# Shaping a minibinder against a Bacillota FMN-binding protein

How can a small helical protein fit a surface where hydrocarbon, charged side chains and bare backbone lie side by side? That is the problem posed by this site on an FMN-binding protein from Bacillota, assembled from helices, strands and loops. All structures and binding outcomes here are computed, not measured, and may be mistaken.

Target sequence: MGLMVYTERNLEKLANAAIRDIDITALADGIYTGGYSMFPVSAEVRVTVKGQRITGIELLEHNNGRGAPAEVIPSCVVEAQSLDVDAVSGATYSSKVILKAIENALEGAER

Starting binder, 64 residues: DDEDEEEEIELLFLGLTKEELYEMMDEFFEFMEEKMKEFDPDLVDEYRNIMMDFFKKMLEKLEQ

Computed backbone of the complex, before any changes:
Amino acid sequence: MGLMVYTERNLEKLANAAIRDIDITALADGIYTGGYSMFPVSAEVRVTVKGQRITGIELLEHNNGRGAPAEVIPSCVVEAQSLDVDAVSGATYSSKVILKAIENALEGAER
Amino acid sequence: DDEDEEEEIELLFLGLTKEELYEMMDEFFEFMEEKMKEFDPDLVDEYRNIMMDFFKKMLEKLEQ
């Protein structure tokens, strides 16, 4: 029972996690890796920034159960040029963990 | 600061018998029945799927 409370608390924290809308135009060109883990979910991404734009996001790892619908999140971020995108219905935890991983990668790119 | 939390949890599970793992899965289903009454159904369903995948992974490792 301790595991169930622990994992439920983790996922509650993840669902309530704030995502910074990082100014993409302030980012240096480069390829940045970021990850985020909130057991039992995790994600790792590789973000490519060129010409003050995100040109691609590669999902390197996504441990998510049945969170595959949230794997559209990278495309949504690229299309919007913003982290301020909606979580995928029915895949809130998976959407958030991917967004946090992207946020972490982009924080490494801030000048 | 302990980035090995998942590995520590997995190591704990690898010390279990299959019977003990099935017992934990039964406890999980009882836990979920209580949570279904008080939570957003979509979030509860997502949590269930995440944990079932974790249990499946552990069972597969025990069968090796």
């Amino acid at each position: 029972m301790g595991l169930m409370v622990y994992t439920e608390r983790n996922l509650e924290k993840l669902a309530n996690a704030a995502i910074r809308d990082i100014d993409i135009t302030a980012l240096a060109d480069g390829i940045y890796t970021g990850g985020y883990s909130m057991f039992p979910v995790s994600a790792e991404v590789r973000v490519t920034v060129k010409g003050q734009r995100i040109t691609g996001i590669e999902l390197l790892e996504h441990n998510n159960g049945r969170g595959a619908p949230a794997e559209v999140i990278p495309s949504c971020v690229v299309e919007a040029q913003s982290l301020d995108v909606d979580a995928v219905s029915g895949a809130t935890y998976s959407s958030k963990v991917i967004l946090k991983a992207i946020e972490n990668a982009l924080e490494g790119a801030e000048r | 600061d302990d980035e090995d939390e998942e590995e520590e949890i997995e190591l704990l599970f690898l010390g279990l018998t299959k019977e003990e793992l099935y017992e934990m899965m039964d406890e999980f289903f009882e836990f979920m029945e209580e949570k279904m009454k008080e939570f957003d159904p979509d979030l509860v369903d997502e949590y269930r799927n995440i944990m079932m995948d974790f249990f499946k992974k552990m069972l597969e490792k025990l069968e090796q």

Each candidate carries one or more replacements and is compared with the parent sequence, the best design so far. Replacements are carried forward only when a candidate becomes the new parent.

## Binder helix 3 and the target's loops

What does E46I do to a binder glutamate that hydrogen-bonds to the backbone of target T92, Y93 and S94?

Result: The modelled interface deteriorates, and the binder cannot be placed reliably. These target residues begin a helix, where free backbone NH groups probably welcome a carboxylate. Isoleucine offers them no acceptor.

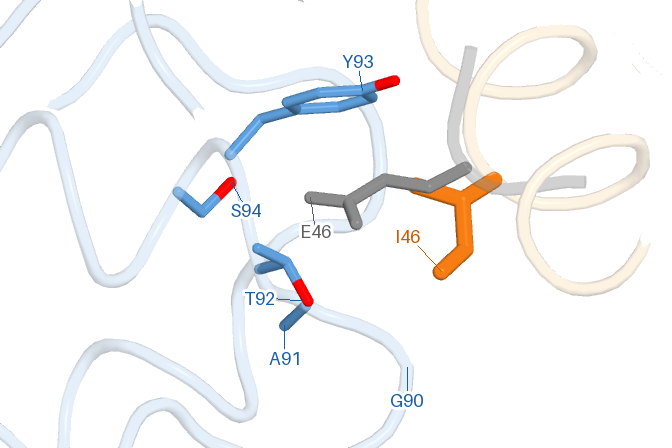
E46I overlaid on the parent's pose, with the old side chain gray, the new one orange and target G90 to S94 blue. In every panel, a dashed line is a polar contact in that particular model; the discussion ignores those that don't recur across predictions.

Binder D53 rests against target G65. What follows when D53N removes its charge?

Result: Predicted binding is essentially unchanged, so the parent stays. N53 contacts target N64 and hydrogen-bonds to the G65 backbone, while binder D45 gains a salt bridge to target R66. In this pose, the charge at 53 seems dispensable.

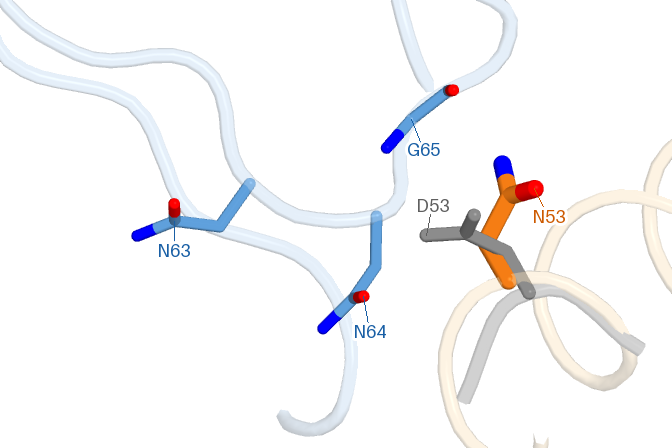
D53N beside target N63, N64 and G65.

How does F54D fare, putting a carboxylate where a binder ring meets target F39?

Result: It is a poorer predicted binder, with no dependable pose. Aspartate probably covers the target's ring badly and is costly to strip of water.

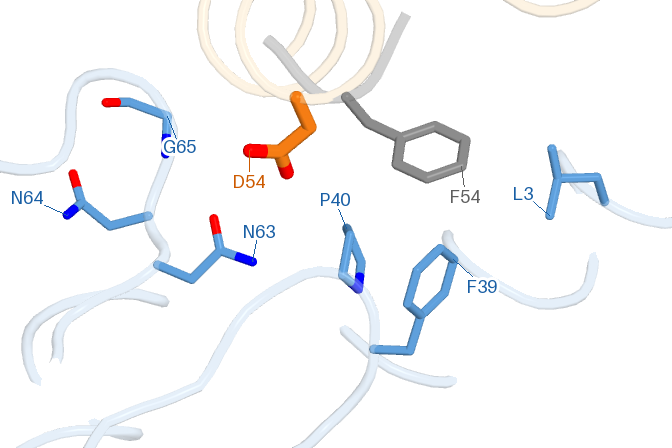
F54D overlaid on the parent's pose, near target L3, F39 and P40.

What about E46F, which sets a ring where the binder's glutamate meets target A91 to S94?

Result: There is a predicted loss, and the binding position becomes uncertain. Branched and aromatic hydrocarbons both fall short here, suggesting that hydrogen bonding matters more than nonpolar bulk.

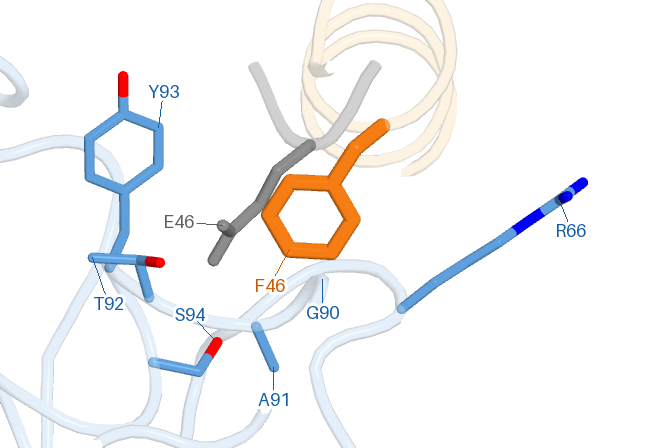
E46F superimposed on the parent's pose, with target R66 and G90 to S94.

Binder I50 nestles among target L11, P40, V41 and Y93. What happens with the smaller, polar side chain of I50S?

Result: The modelled interface improves greatly, and this becomes the parent sequence. S50 only grazes the target, but the binder shifts. Its L12 and F28 reach target L3, and F28 also meets target T7, while binder F13 leaves L3. Removing bulk may let the helices settle more favorably.

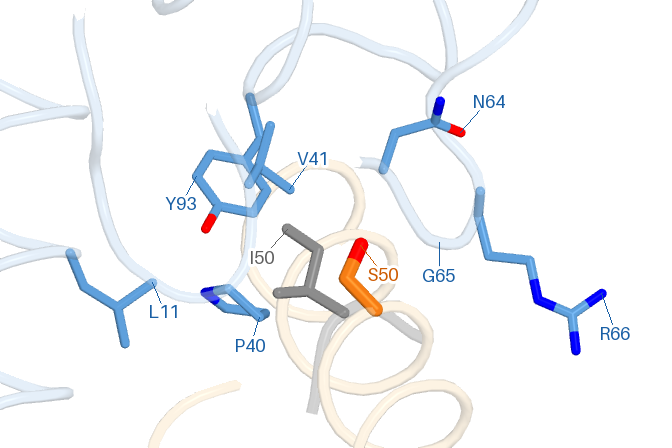
I50S among target L11, P40, V41, R66 and Y93.

Binder E46 still holds the backbone of target T92 to S94, D53 now pairs with target R66, and F55 skims target L3. What is the effect of E46W/D53Y/F55D?

Result: A large predicted loss follows, with no credible docking arrangement. Losing E46 is a plausible cause given the earlier candidates, but the three effects cannot be separated.

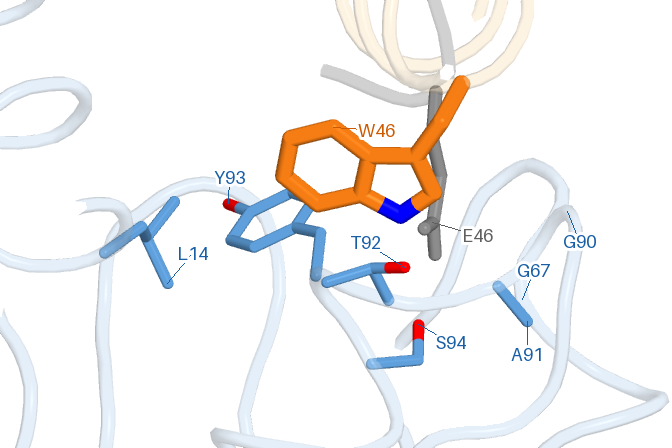
E46W overlaid on the parent's pose, near target L14 and G90 to S94.

How does F55E alone affect the binder, given the ring's faint contact with target L3?

Result: The candidate is a much poorer predicted binder and has no settled pose. So light a contact does not explain this. The ring may support the binder's own fold, or charge may be unwelcome in these nonpolar surroundings.

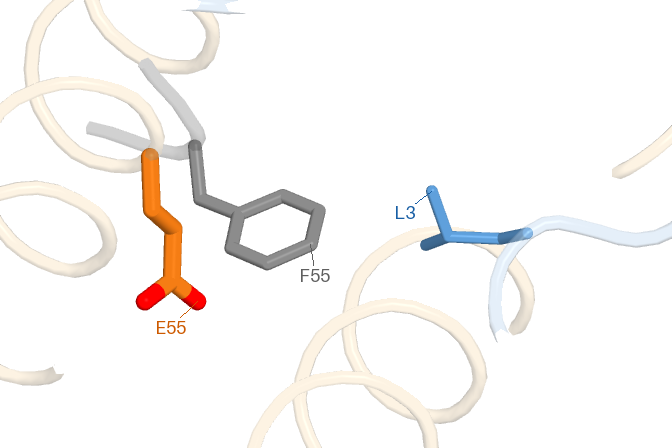
F55E superimposed on the parent's pose beside target L3.

## Around the target's N-terminal helix

The binder's own F39, in a loop, lies against target L11, E12 and A15. What does F39K bring?

Result: The modelled interface deteriorates. K39 keeps target L11 and forms a salt bridge with E12, but loses A15. The ion pair apparently does not repay the loss of the ring's nonpolar surface.

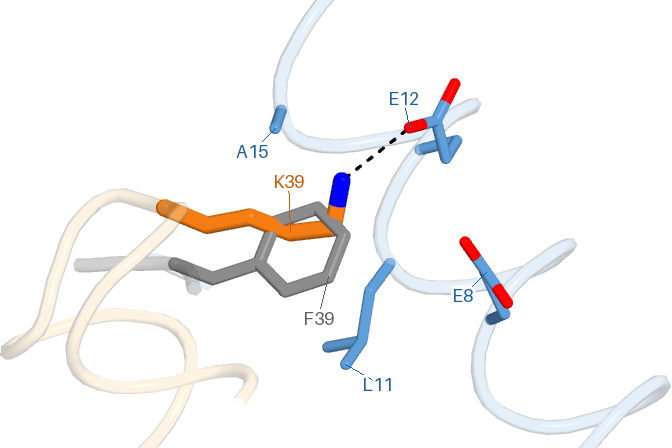
Binder F39K facing target E8, L11, E12 and A15.

Binder Y47 sits among target T7, N10, L11, P40 and Y93, hydrogen-bonding to N10 and the target's F39 backbone. How does the larger ring of Y47W compare?

Result: The predicted loss is large. W47 keeps the backbone bond and adds one to target Y93, but gives up N10, L11 and P40. Binder M51 also leaves target L3. Tyrosine's shape seems to matter beyond its being aromatic.

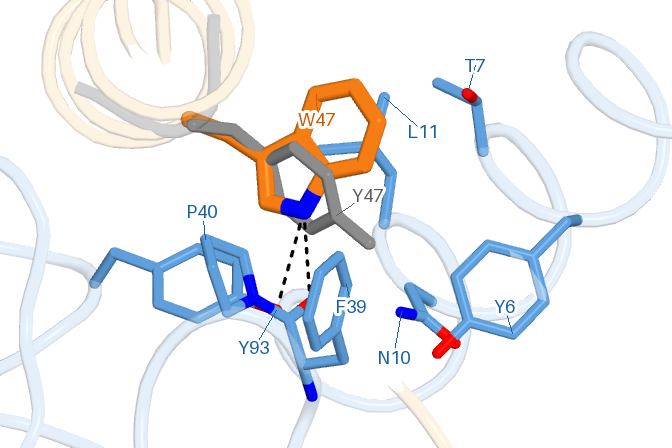
Y47W surrounded by target T7, N10, L11, F39, P40 and Y93.

Binder F28 contacts target L3 and T7, V44 brushes target L11, and Y47 spans target T7 and Y93. What comes of F28A/V44L/Y47K?

Result: The modelled interface deteriorates sharply, leaving no trustworthy pose. Removing two interface rings is a likely reason, although no single replacement can be blamed.

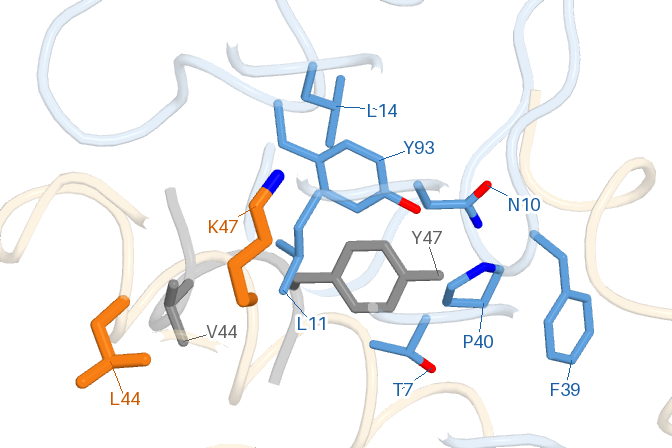
Y47K and V44L overlaid on the parent's pose, near target T7, L11, P40 and Y93.

In helix 1, binder E8 hydrogen-bonds to the backbone of target M1. What if E8R reverses its charge?

Result: This is a far poorer predicted binder, and its placement is unresolved. An acid may suit the target's amino terminus better than arginine does, though that contact hardly explains the size of the effect.

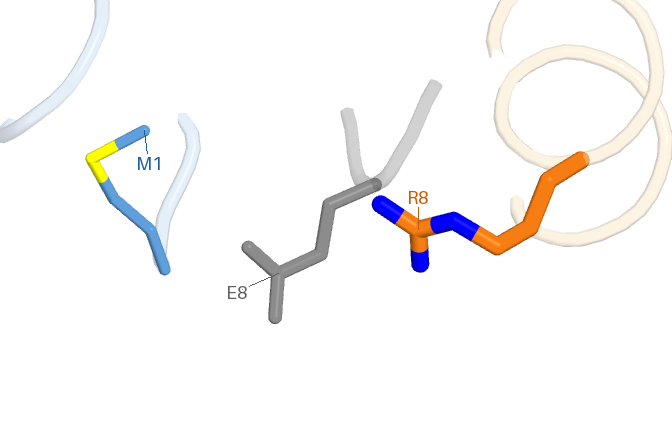
Binder E8R superimposed on the parent's pose beside target M1.

Binder F54 leans on target F39. How does the smaller, more polar ring of F54H behave there?

Result: It brings a large predicted loss, and no reliable complex emerges. Together with F54D, this suggests that the position needs a hydrophobic face.

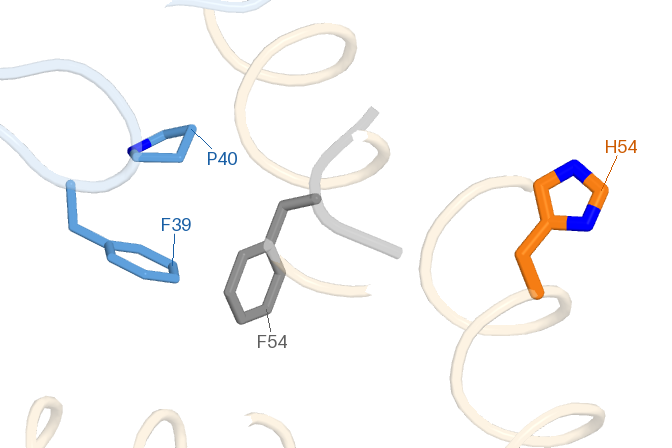
F54H overlaid on the parent's pose, next to target F39 and P40.

## The binder's N-terminal tip

Binder D2 forms a salt bridge with target K13. What changes with D2Y?

Result: There is a predicted gain, and D2Y joins I50S in the parent sequence. Y2 lies on a different patch, made of target F39, P40, V41, S42 and N63. Binder E5 also gains hydrogen bonds to target S37 and the F39 backbone. The broad ring probably anchors helix 1 against these strands and their loop.

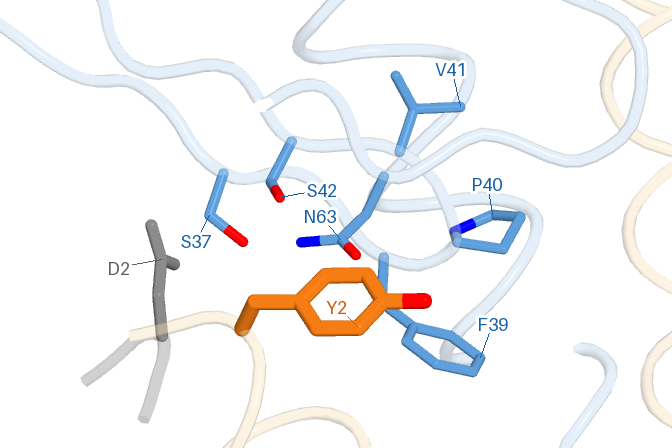
D2Y with the earlier binder overlaid on the new pose, near target S37, F39 to S42 and N63.

What happens when Y2N exchanges the binder ring covering that patch for a small amide?

Result: The modelled interface deteriorates. N2 retains only target S42, and binder L43 loses target Y93. Both aspartate and asparagine trail tyrosine, which points to the value of its larger surface.

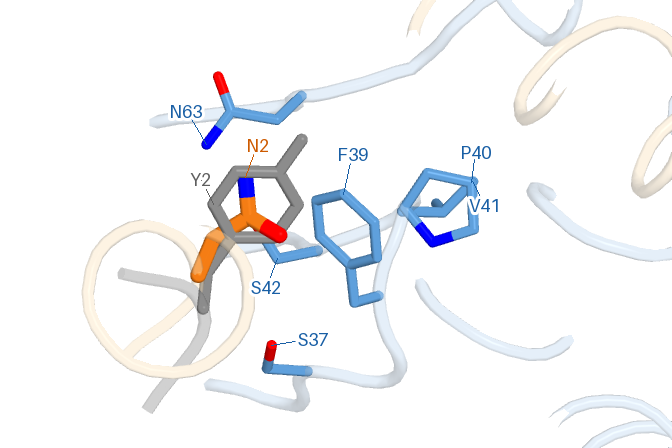
Y2N beside target S37, F39 to S42 and N63.

Binder Y2 covers the same patch, E38 sits near the like charge of target E8, and E46 bonds to target T92 to S94. How does Y2M/E38A/E46P fare?

Result: It is a much poorer predicted binder, without a well-defined pose. Proline removes the carboxylate at 46 and may distort helix 3, but the other replacements could contribute.

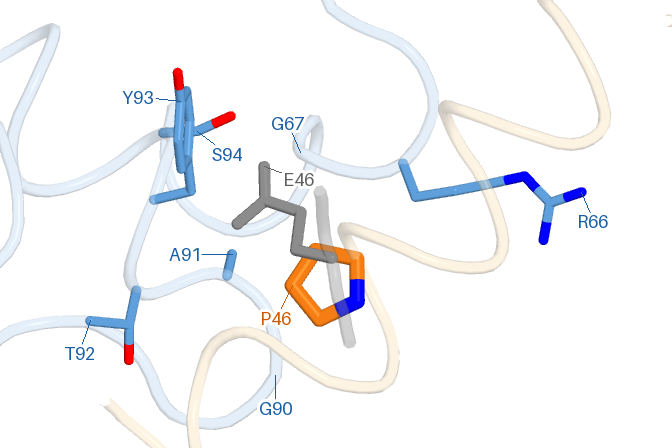
E46P superimposed on the parent's pose, with target R66 and G90 to S94.

## The polar rim of the interface

What does E38K do on its own, placing a lysine where an acid of binder helix 2 faces target E8?

Result: The outcome is a predicted loss. K38 makes a salt bridge with target E8, so the contacts do not explain the decline. In general, exposed ion pairs can be worth little because water competes for both charges.

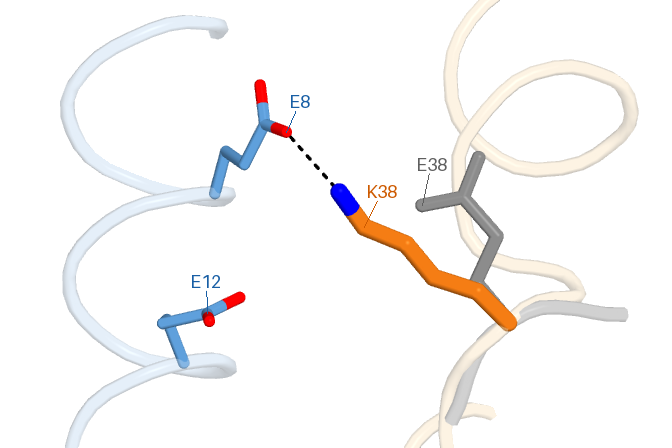
E38K opposite target E8 and E12.

Binder F39 touches target L11, E12 and A15; L43 touches target A15, T92, Y93 and K96; and M52 has no consistent partner. What follows from F39D/L43M/M52K?

Result: The modelled interface deteriorates badly. The binder moves, bringing D39 to target Y93 and M43 to target A68, P69, A91 and S94, while K52 remains unengaged. Binder Y2 loses target F39 and N63. The original hydrophobic residues may collectively keep the binder aligned.

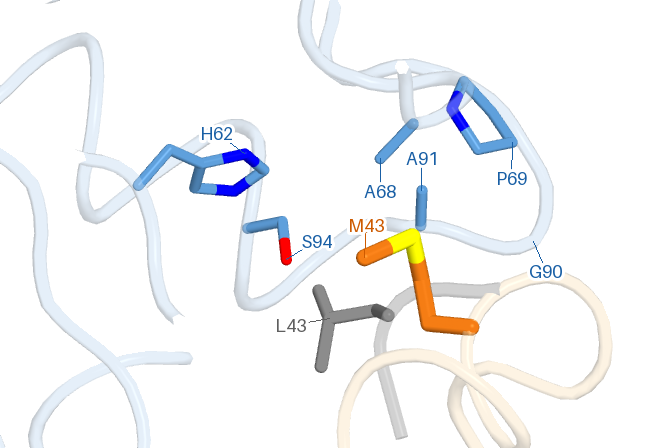
L43M with the earlier binder overlaid on the new pose, near target A68, P69, A91 and S94.

Binder E5 hydrogen-bonds to target S37 and F39, I9 contacts target Y6 and F39, and E38 still faces target E8. What is the effect of E5Q/I9V/E38K?

Result: This is a better predicted binder, and all three replacements enter the parent sequence. Q5 bonds to the backbone of target S37 and F39, V9 keeps isoleucine's partners, and K38 pairs with target E8 and E12. Since E38K alone is unfavorable, the gain probably depends on one or both helix 1 replacements, perhaps in concert with the lysine.

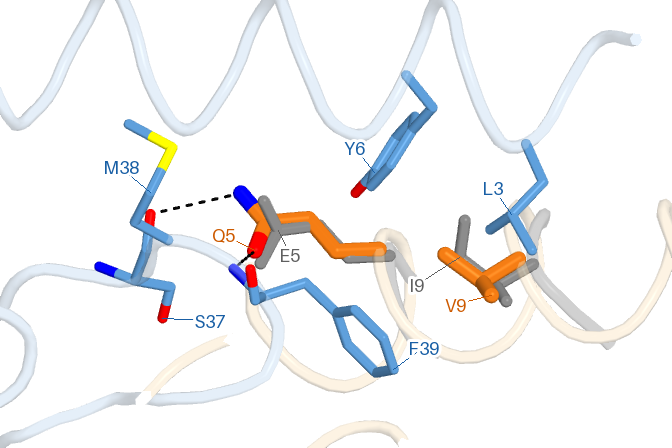
E5Q and I9V beside target L3, Y6, S37, M38 and F39.

Binder D40, in the loop before helix 3, makes only glancing contact with target T92. What does D40S do?

Result: A large predicted loss follows, so D40 stays. S40 has no lasting target contact, and binder D42 loses its bond to the target's T92 backbone. Binder F28 and K35 also part from target M4 and L11, respectively. Aspartate may shape the loop and so position its neighbors.

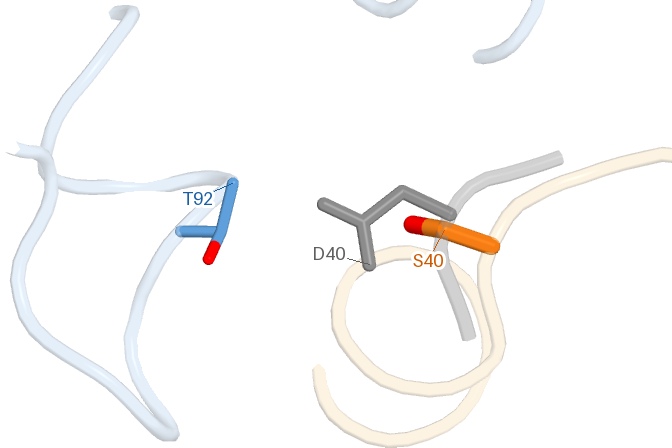
D40S near target T92.

## The whole interface

The best design is a far better predicted binder than the start, with a confidently modelled interface. It carries D2Y/E5Q/I9V/E38K/I50S.

Final sequence: DYEDQEEEVELLFLGLTKEELYEMMDEFFEFMEEKMKKFDPDLVDEYRNSMMDFFKKMLEKLEQ

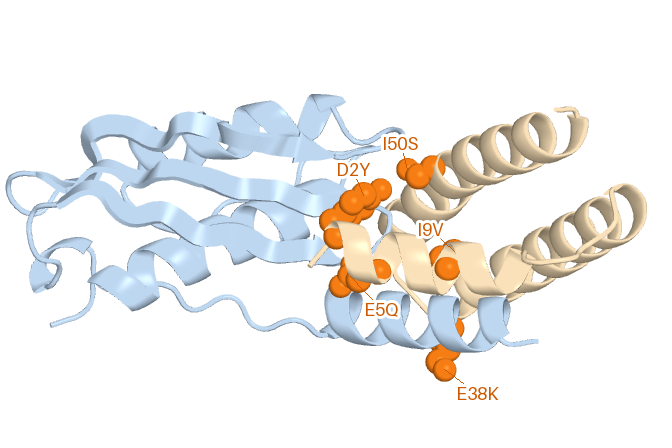
The final complex, with the target pale blue, the binder pale orange and side chains that differ from the start as orange spheres.

What does this target want from a binder? The predictions favor glutamate at binder position 46, accepting hydrogen bonds from the backbone of target T92 to S94. Nearby, they favor tyrosine at 47, between target T7, L11, P40 and Y93, and a small serine over isoleucine at 50.

They also favor broad rings on the target's nonpolar patches: binder Y2 and F54 around target F39, and the binder's own F39 against target L11 and A15. Binder F28 and L43 add hydrophobic contacts, though neither is tested alone. Q5, V9 and K38 are supported only as a set.

The predictions argue against hydrocarbon at binder position 46, tryptophan at 47, small polar residues at 2, and exchanging the phenylalanines at 39, 54 or 55 for polar or charged side chains. They favor keeping binder E8 and D40 despite their sparse contacts, and they give no reason to accept a replacement merely because it adds a salt bridge.